# Reading the interface between a minibinder and a RidA family protein

The target is a RidA family protein from Actinomycetes: MEPRSFVNPGALLDPPGPYSQVVAVGPLAFVSGQVGGGPDGESVGPGIVAQTRQAVANIGAALDAVGLGLEHVVKLTIFVVDEKDLDELVPYMDRAFPLAFPGGLPANSLVLVRRLIDPGLRIEIEAVAHA

The starting design is a helical minibinder of 77 residues: RKMSEEELEAKVKEAYLEMIKEGADPEVRRAFIYFAMALGGDDQEEKLKGVEEMIELAGSEDLKKIFSEIREAIRAS

Predicted complex (target, then binder):
């Protein structure tokens, strides 16, 4: 039976609800959706680029807690609220993700959603990593 | 000297591989993520802040040289 670790890293905000920030199962890690807030819960501002950068950094922090890094990410799922943000977001991702995911570009779904949990959030990113 | 986007990407990957070889701690690894994400954007001050932090945190002269070359590419852009 594969060992399981349910982790809320000190480098991340404690979950405000009934979930773990990262769950490791054997060679796999599942990172809960990350948003544009730092470890103190403070928003990084209203911009999609700043929120995306923080969400990716949070994924890295979650993976560090289970001995992995962004180089191990194999799948991203990206939730975006406002379709108007795509004009800025997509070119930014095209340039930034090859730099931030040096082990290879992860598989990806980007979808529009009606809203995220808080009104100021523009993007949420969840990840799956493999050792 | 100006560096193409492909050359910059290759240089950033070189820095990353050297960091992994050196066993960089979580603080350095997080700083690298912020820096890498800043390079994808349009904010020149943010790019320079990021690369200066990487130079300060670099654990070796090899890493400092790589990040210094990236800094010069940022300044030239």

The site is mostly helical. One side runs from target Thr52 to Asp64, with Leu70 and Glu71 nearby, and the other from target Tyr92 to the loop residue Pro102. The binder's second helix sets Ile33 against target Val56, Ala57 and Leu70, while its Met37 touches both sides. Its first helix meets target Glu71, Leu99 and Pro102.

All structures and binding outcomes here are computed predictions, not measurements. Each variant carries mutations in the binder and is compared with the parent sequence, meaning the best design up to that point.

## The second helix and its neighbours

G40W+E46W is expected to weaken the complex greatly. In the parent sequence, Gly40 lies just within reach of target Tyr92, Arg95, Ala96 and Leu99, and Glu46, on the third helix, grazes target Arg53. The variant cannot be placed reliably on the target. Crowding by the large rings is plausible, but neither mutation can be singled out.

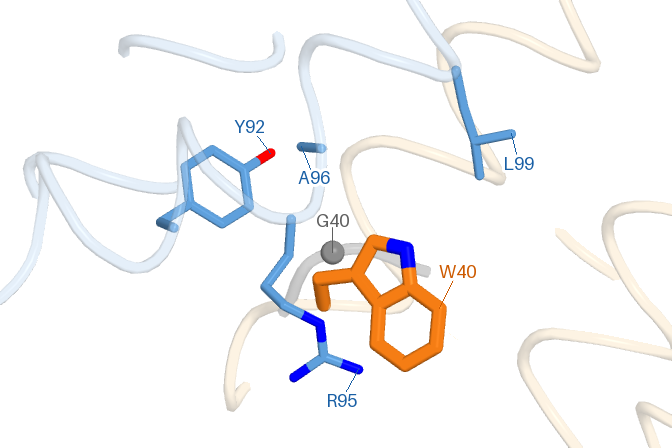
G40W beside target Tyr92, Arg95, Ala96 and Leu99, with the old residue in gray, the new in orange and the target's in blue. These views use one predicted model apiece and draw its polar contacts as dashes; the discussion ignores those that don't recur across predictions.

According to the prediction, Y16K+G40K makes the binder much worse at holding the target. Binder Lys40 gains a backbone hydrogen bond with target Arg95, but on the first helix Lys16 loses the tyrosine's contacts with target Glu71 and Pro102. That helix also lets go of target Leu99, and these losses may outweigh the gain.

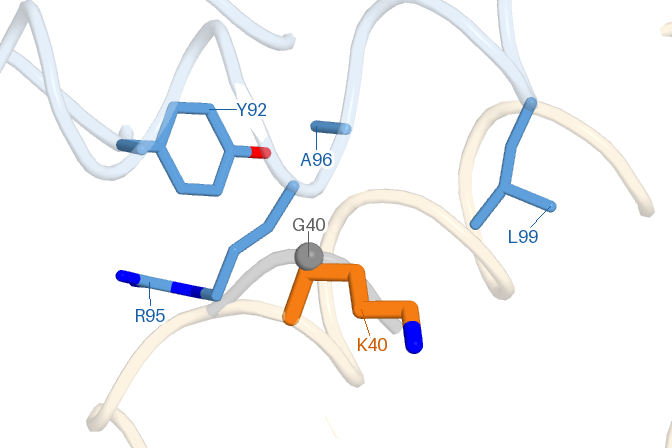
G40K with target Tyr92, Arg95, Ala96 and Leu99.

When V12W+P26Y is introduced, the modelled complex is weaker. Binder Trp12, on the first helix, hydrogen bonds to the backbone of target Leu99, and Tyr26, on the second, rests on target Ala61 and Asp64. However, binder Met37 loses target Phe97 and Ala100, so bulk at the edges may unseat the centre.

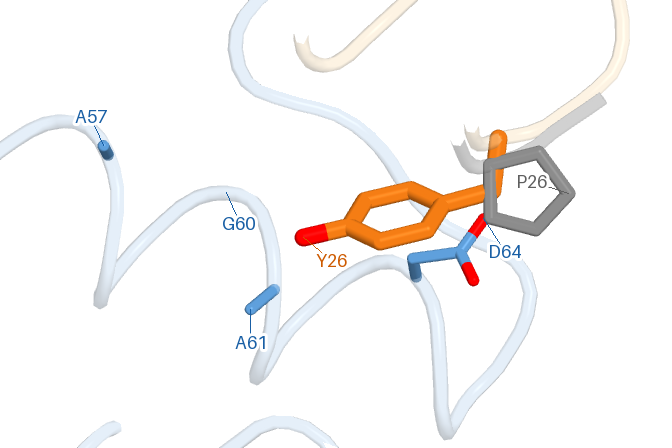
P26Y near target Ala57, Gly60, Ala61 and Asp64.

Should I33L+G40W be made, recognition of the target is predicted to deteriorate sharply. Leucine shifts the branch point of the side chain facing target Val56, Ala57 and Leu70, and no dependable binding geometry emerges. Both variants with Trp40 share that fate, which casts suspicion on the tryptophan and leaves the leucine's own effect unknown.

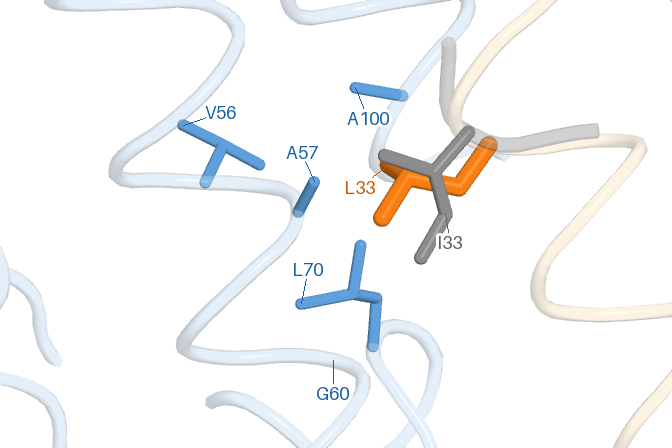
I33L among target Val56, Ala57, Gly60, Leu70 and Ala100.

P26I+M37R likely makes a far looser binder than the parent sequence, and the prediction finds no convincing placement. Binder Pro26 only brushes target Asp64, whereas Met37 nestles among target Val56, Tyr92, Ala96 and Phe97. Burying a charge in such nonpolar surroundings is costly, a possible explanation that this pair cannot isolate.

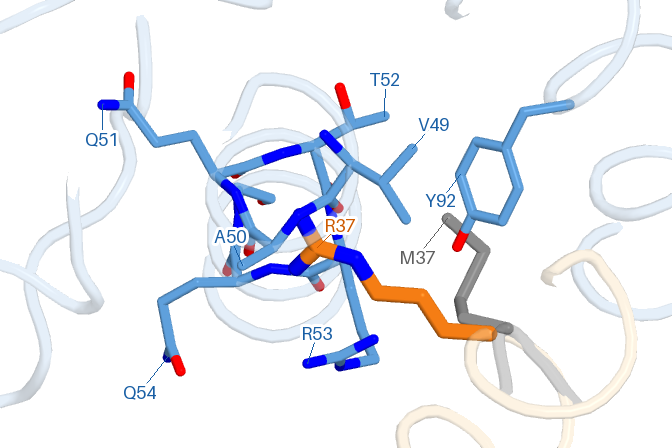
M37R, laid onto the earlier design's pose, near target Thr52, Arg53 and Tyr92.

Note that G41T is expected to leave the complex essentially unchanged. In the loop after the binder's second helix, threonine turns a glancing touch on target Tyr92 into packing. The added contact brings no evident benefit, and Gly41 stays.

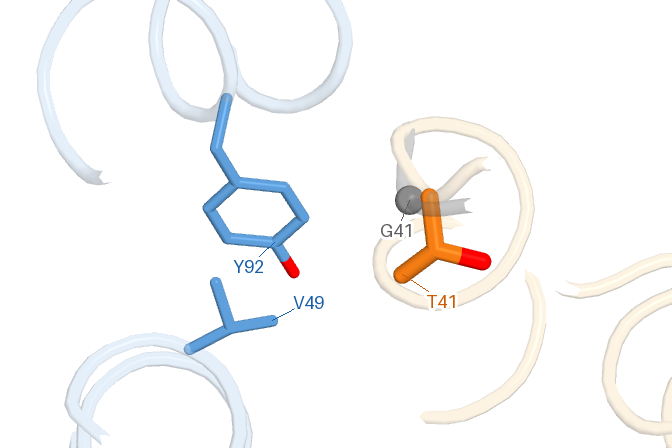
G41T beside target Val49 and Tyr92.

The prediction has P26H+I33W making the binder worse at holding the target. Binder His26 leans on target Asp64, while Trp33 keeps target Leu70 but trades Val56 and Ala57 for Gly60, Asp64 and Gly69. Binder Tyr34 also loses target Gln54 and Ala57, suggesting that tryptophan is too large for isoleucine's place.

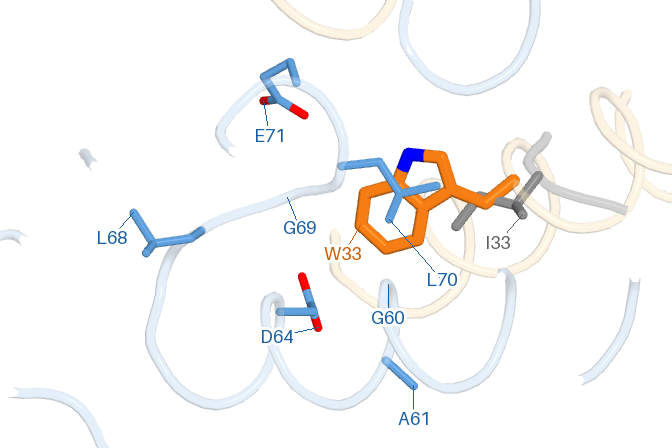
I33W with target Gly60, Asp64, Gly69 and Leu70.

With P26L+R30K introduced, the computed complex is weaker. Binder Leu26 meets target Asp64, but Lys30 gives up arginine's packing on target Ala61, and binder Arg29 loses its salt bridge to target Glu71. Conserving a charge does not guarantee conserving its contacts.

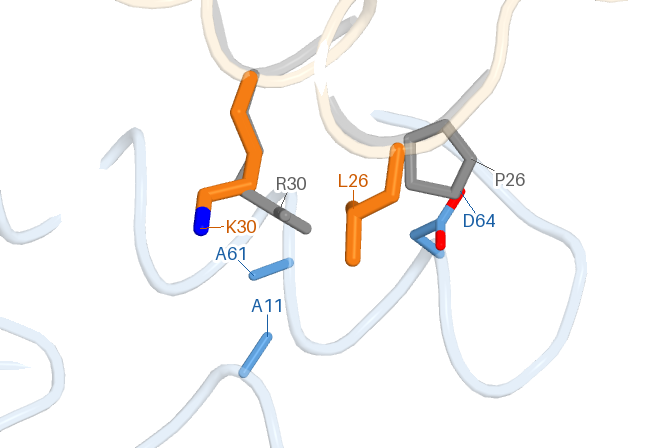
P26L+R30K near target Ala11, Ala61 and Asp64.

## Around target Leu99 and Pro102

Should K13L+L39I be made, predicted recognition deteriorates. Binder Ile39, on the second helix, rests on target Leu99 as leucine does, and position 13, on the first, still only skims target Pro102. The contacts do not explain the decline.

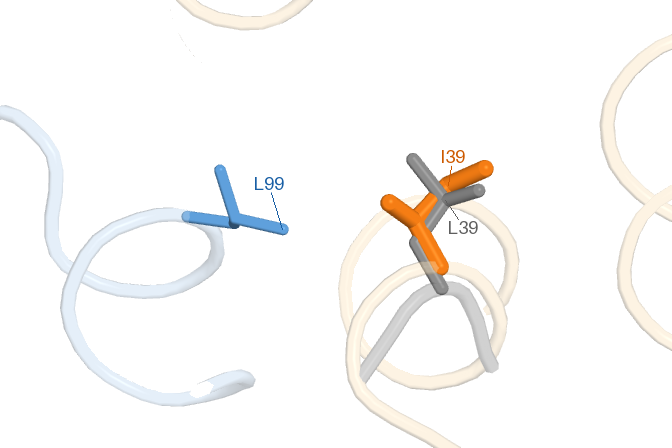
L39I beside target Leu99.

V12Y+K13V is predicted to give a looser binder than the parent sequence. Binder Tyr12 hydrogen bonds to the backbone of target Leu99, but Val13 makes no lasting contact. Meanwhile binder Glu9 loses target Leu99, and binder Tyr16 loses target Glu71. Both large rings tried at position 12 accompany that Glu9 loss, hinting that they displace the first helix.

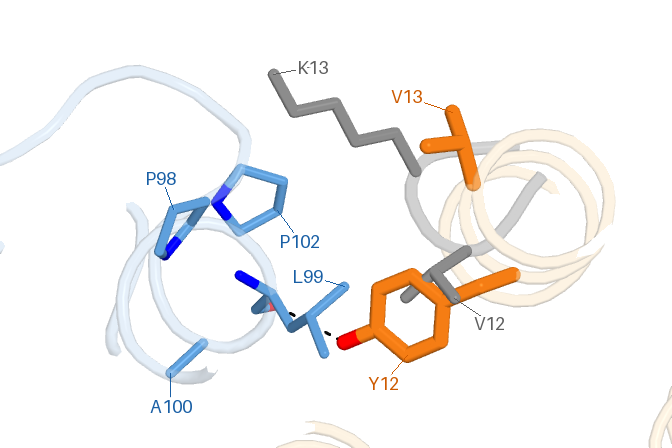
V12Y+K13V with target Pro98, Leu99, Ala100 and Pro102.

## The third helix and target Arg53

Note that E46L is expected to strengthen the complex. Like glutamate, leucine hardly reaches target Arg53, so the contacts offer no explanation. Leucine favors helices and might steady the binder's own fold. E46L joins the parent sequence.

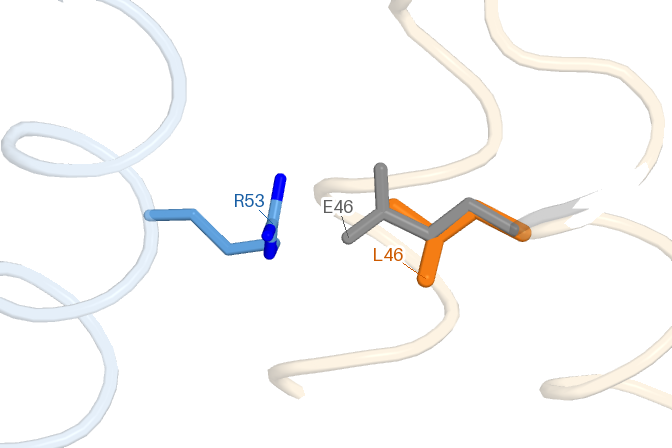
E46L near target Arg53.

According to the prediction, K13I+L46D leaves the binder worse at holding the target. Binder Ile13 keeps the contact that lysine now has with target Pro102, and binder Asp46 forms a salt bridge with target Arg53, while binder Ala36 loses target Ala100. An exposed salt bridge often earns little, perhaps too little here to offset aspartate's poor fit in a helix.

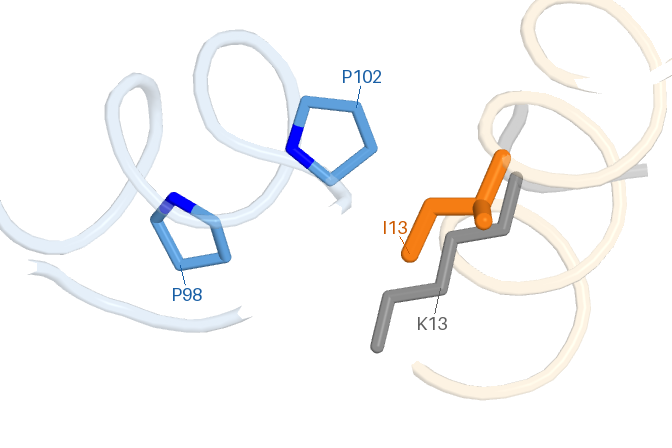
K13I beside target Pro98 and Pro102.

## The first helix and target Glu71

When E9V+I20K is introduced, the modelled complex is tighter. Binder Val9 covers target Pro98 as well as Leu99, and binder Lys20 forms a salt bridge with target Glu71, which isoleucine scarcely reaches. Binder Leu8 also gains target Leu99, although binder Leu39 loses it. Each mutation seems to match its partner's chemistry, but their contributions cannot be separated. Both are carried forward.

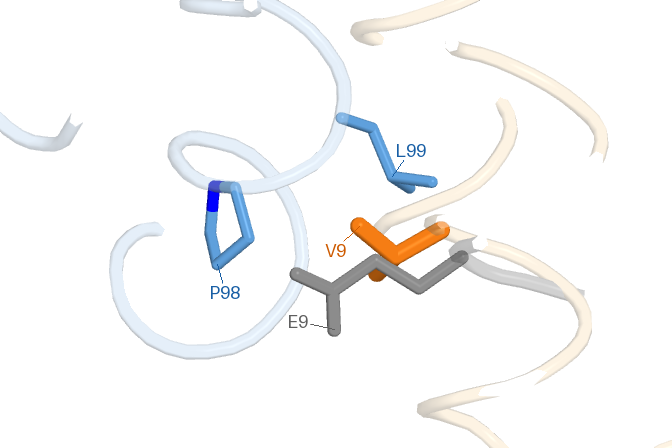
E9V with target Pro98 and Leu99.

Should Y16F+R30L be made, recognition is expected to improve. Binder Phe16 still lies against target Glu71 and Pro102, without tyrosine's hydrogen bond, and binder Leu30 sits on target Ala57 where arginine sits on Ala61. The hydroxyl may be dispensable now that Lys20 pairs with that glutamate, and leucine plausibly suits an alanine surface. Both mutations enter the parent sequence, with the credit unresolved between them.

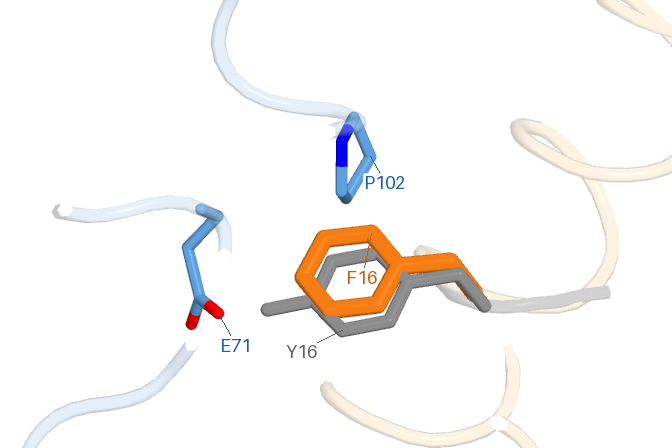
Y16F beside target Glu71 and Pro102.

## The target helix from Thr52 to Asp64

P26R+Y34D is predicted to make the binder neither appreciably tighter nor looser than the parent sequence. Binder Arg26 and Asp34 form salt bridges with target Asp64 and Arg53, respectively. These may merely repay the loss of tyrosine's hydrogen bond to target Gln54 and its packing on Gln54 and Ala57. Neither mutation is kept.

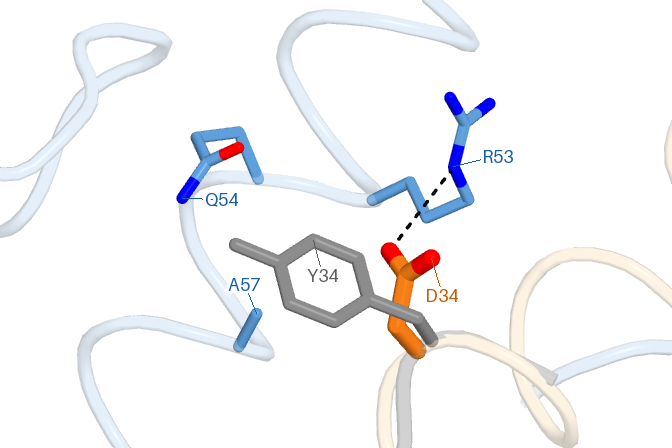
Y34D with target Arg53, Gln54 and Ala57.

F16R+L30Y is expected to weaken the complex. Binder Arg16 hydrogen bonds to the backbone of target Ala100 but no longer lies against Glu71, while binder Tyr30 hydrogen bonds to target Gln54 and Asn58. Binder Tyr34 loses its own bond to that glutamine. As with Y16K, removing the ring at position 16 may be costly, though neither variant tests this alone.

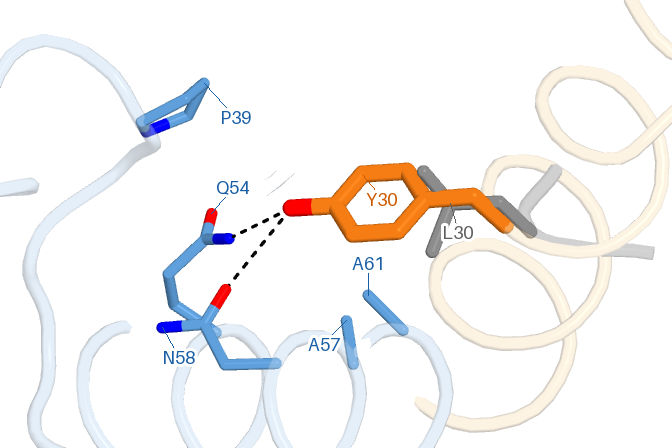
L30Y near target Gln54, Ala57, Asn58 and Ala61.

By the prediction, Y34D alone makes the binder about as good at holding the target as before. Binder Asp34 again exchanges target Gln54 and Ala57 for a salt bridge with Arg53, which suggests that the two arrangements are of similar worth. The parent sequence retains Tyr34.

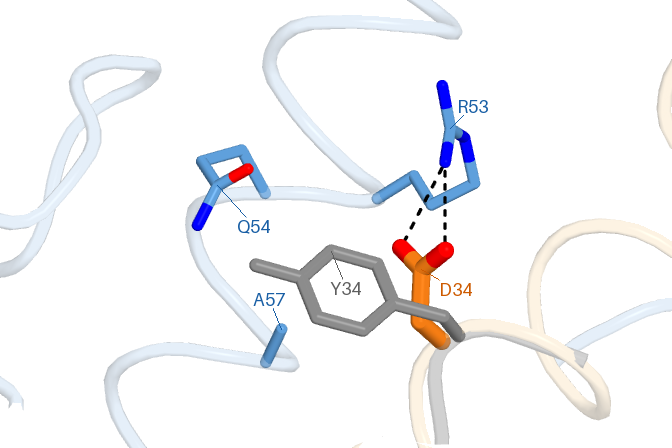
Y34D beside target Arg53, Gln54 and Ala57.

When I33W+M37Y is introduced, the predicted complex is far weaker, with no trustworthy arrangement of the two chains. In the parent sequence, Ile33 and Met37 both fit against target Val56 at the centre of the site. Two bulky, rigid rings probably exceed the room available.

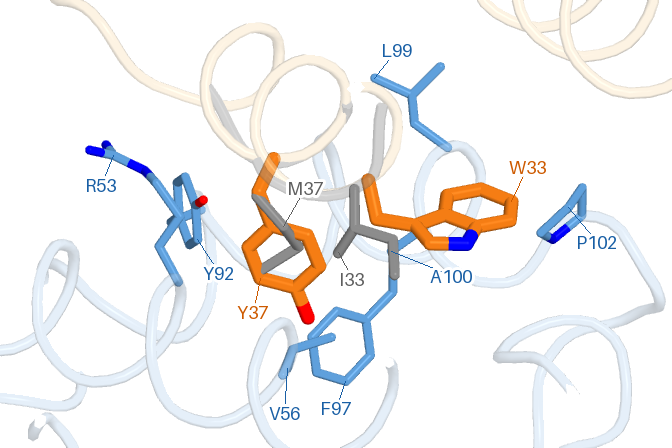
I33W+M37Y among target Arg53, Val56, Tyr92, Phe97 and Ala100.

## The interface as a whole

The best design carries E9V+Y16F+I20K+R30L+E46L and is predicted to bind far better than the starting design.

Its sequence is: RKMSEEELVAKVKEAFLEMKKEGADPEVRLAFIYFAMALGGDDQELKLKGVEEMIELAGSEDLKKIFSEIREAIRAS

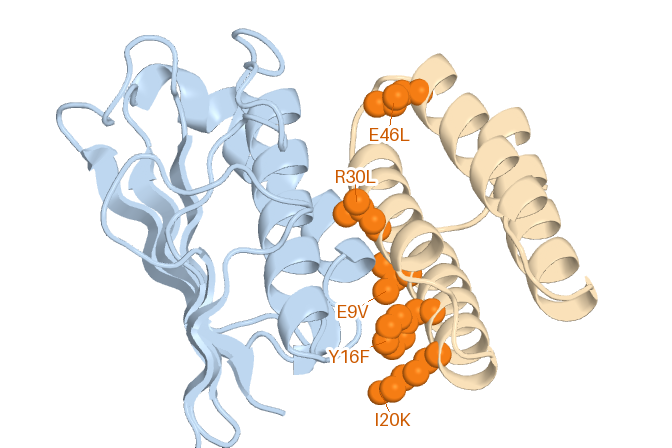
The whole final complex, with the target in pale blue, the binder in pale orange and side chains that differ from the start as orange spheres.

The predictions favor a centre of medium-sized nonpolar side chains: binder Ile33 against target Val56, Ala57, Gly60 and Leu70, and binder Met37 reaching from target Thr52 to Tyr92 and Ala100. Beside them, binder Leu30 covers target Ala57, and position 34 accepts either tyrosine facing target Gln54 or aspartate facing target Arg53.

On the binder's first helix, they favor aliphatic Leu8, Val9 and Val12 around target Leu99, and an aromatic ring at position 16 against target Glu71 and Pro102. Complementary charges line the rim, where binder Lys20, Arg29 and Asp42 pair with target Glu71, Asp64 and Arg95, respectively. Binder Gly40 makes a backbone hydrogen bond with that same arginine, and leucine is preferred at binder position 46 despite scant contact.

The predictions argue against large rings at binder positions 12, 33, 37 and 40, and against positive charges at 16, 37 and 40, although all of these warnings come from paired mutations. They give little reason to add a hydrogen bond or salt bridge at the expense of existing packing.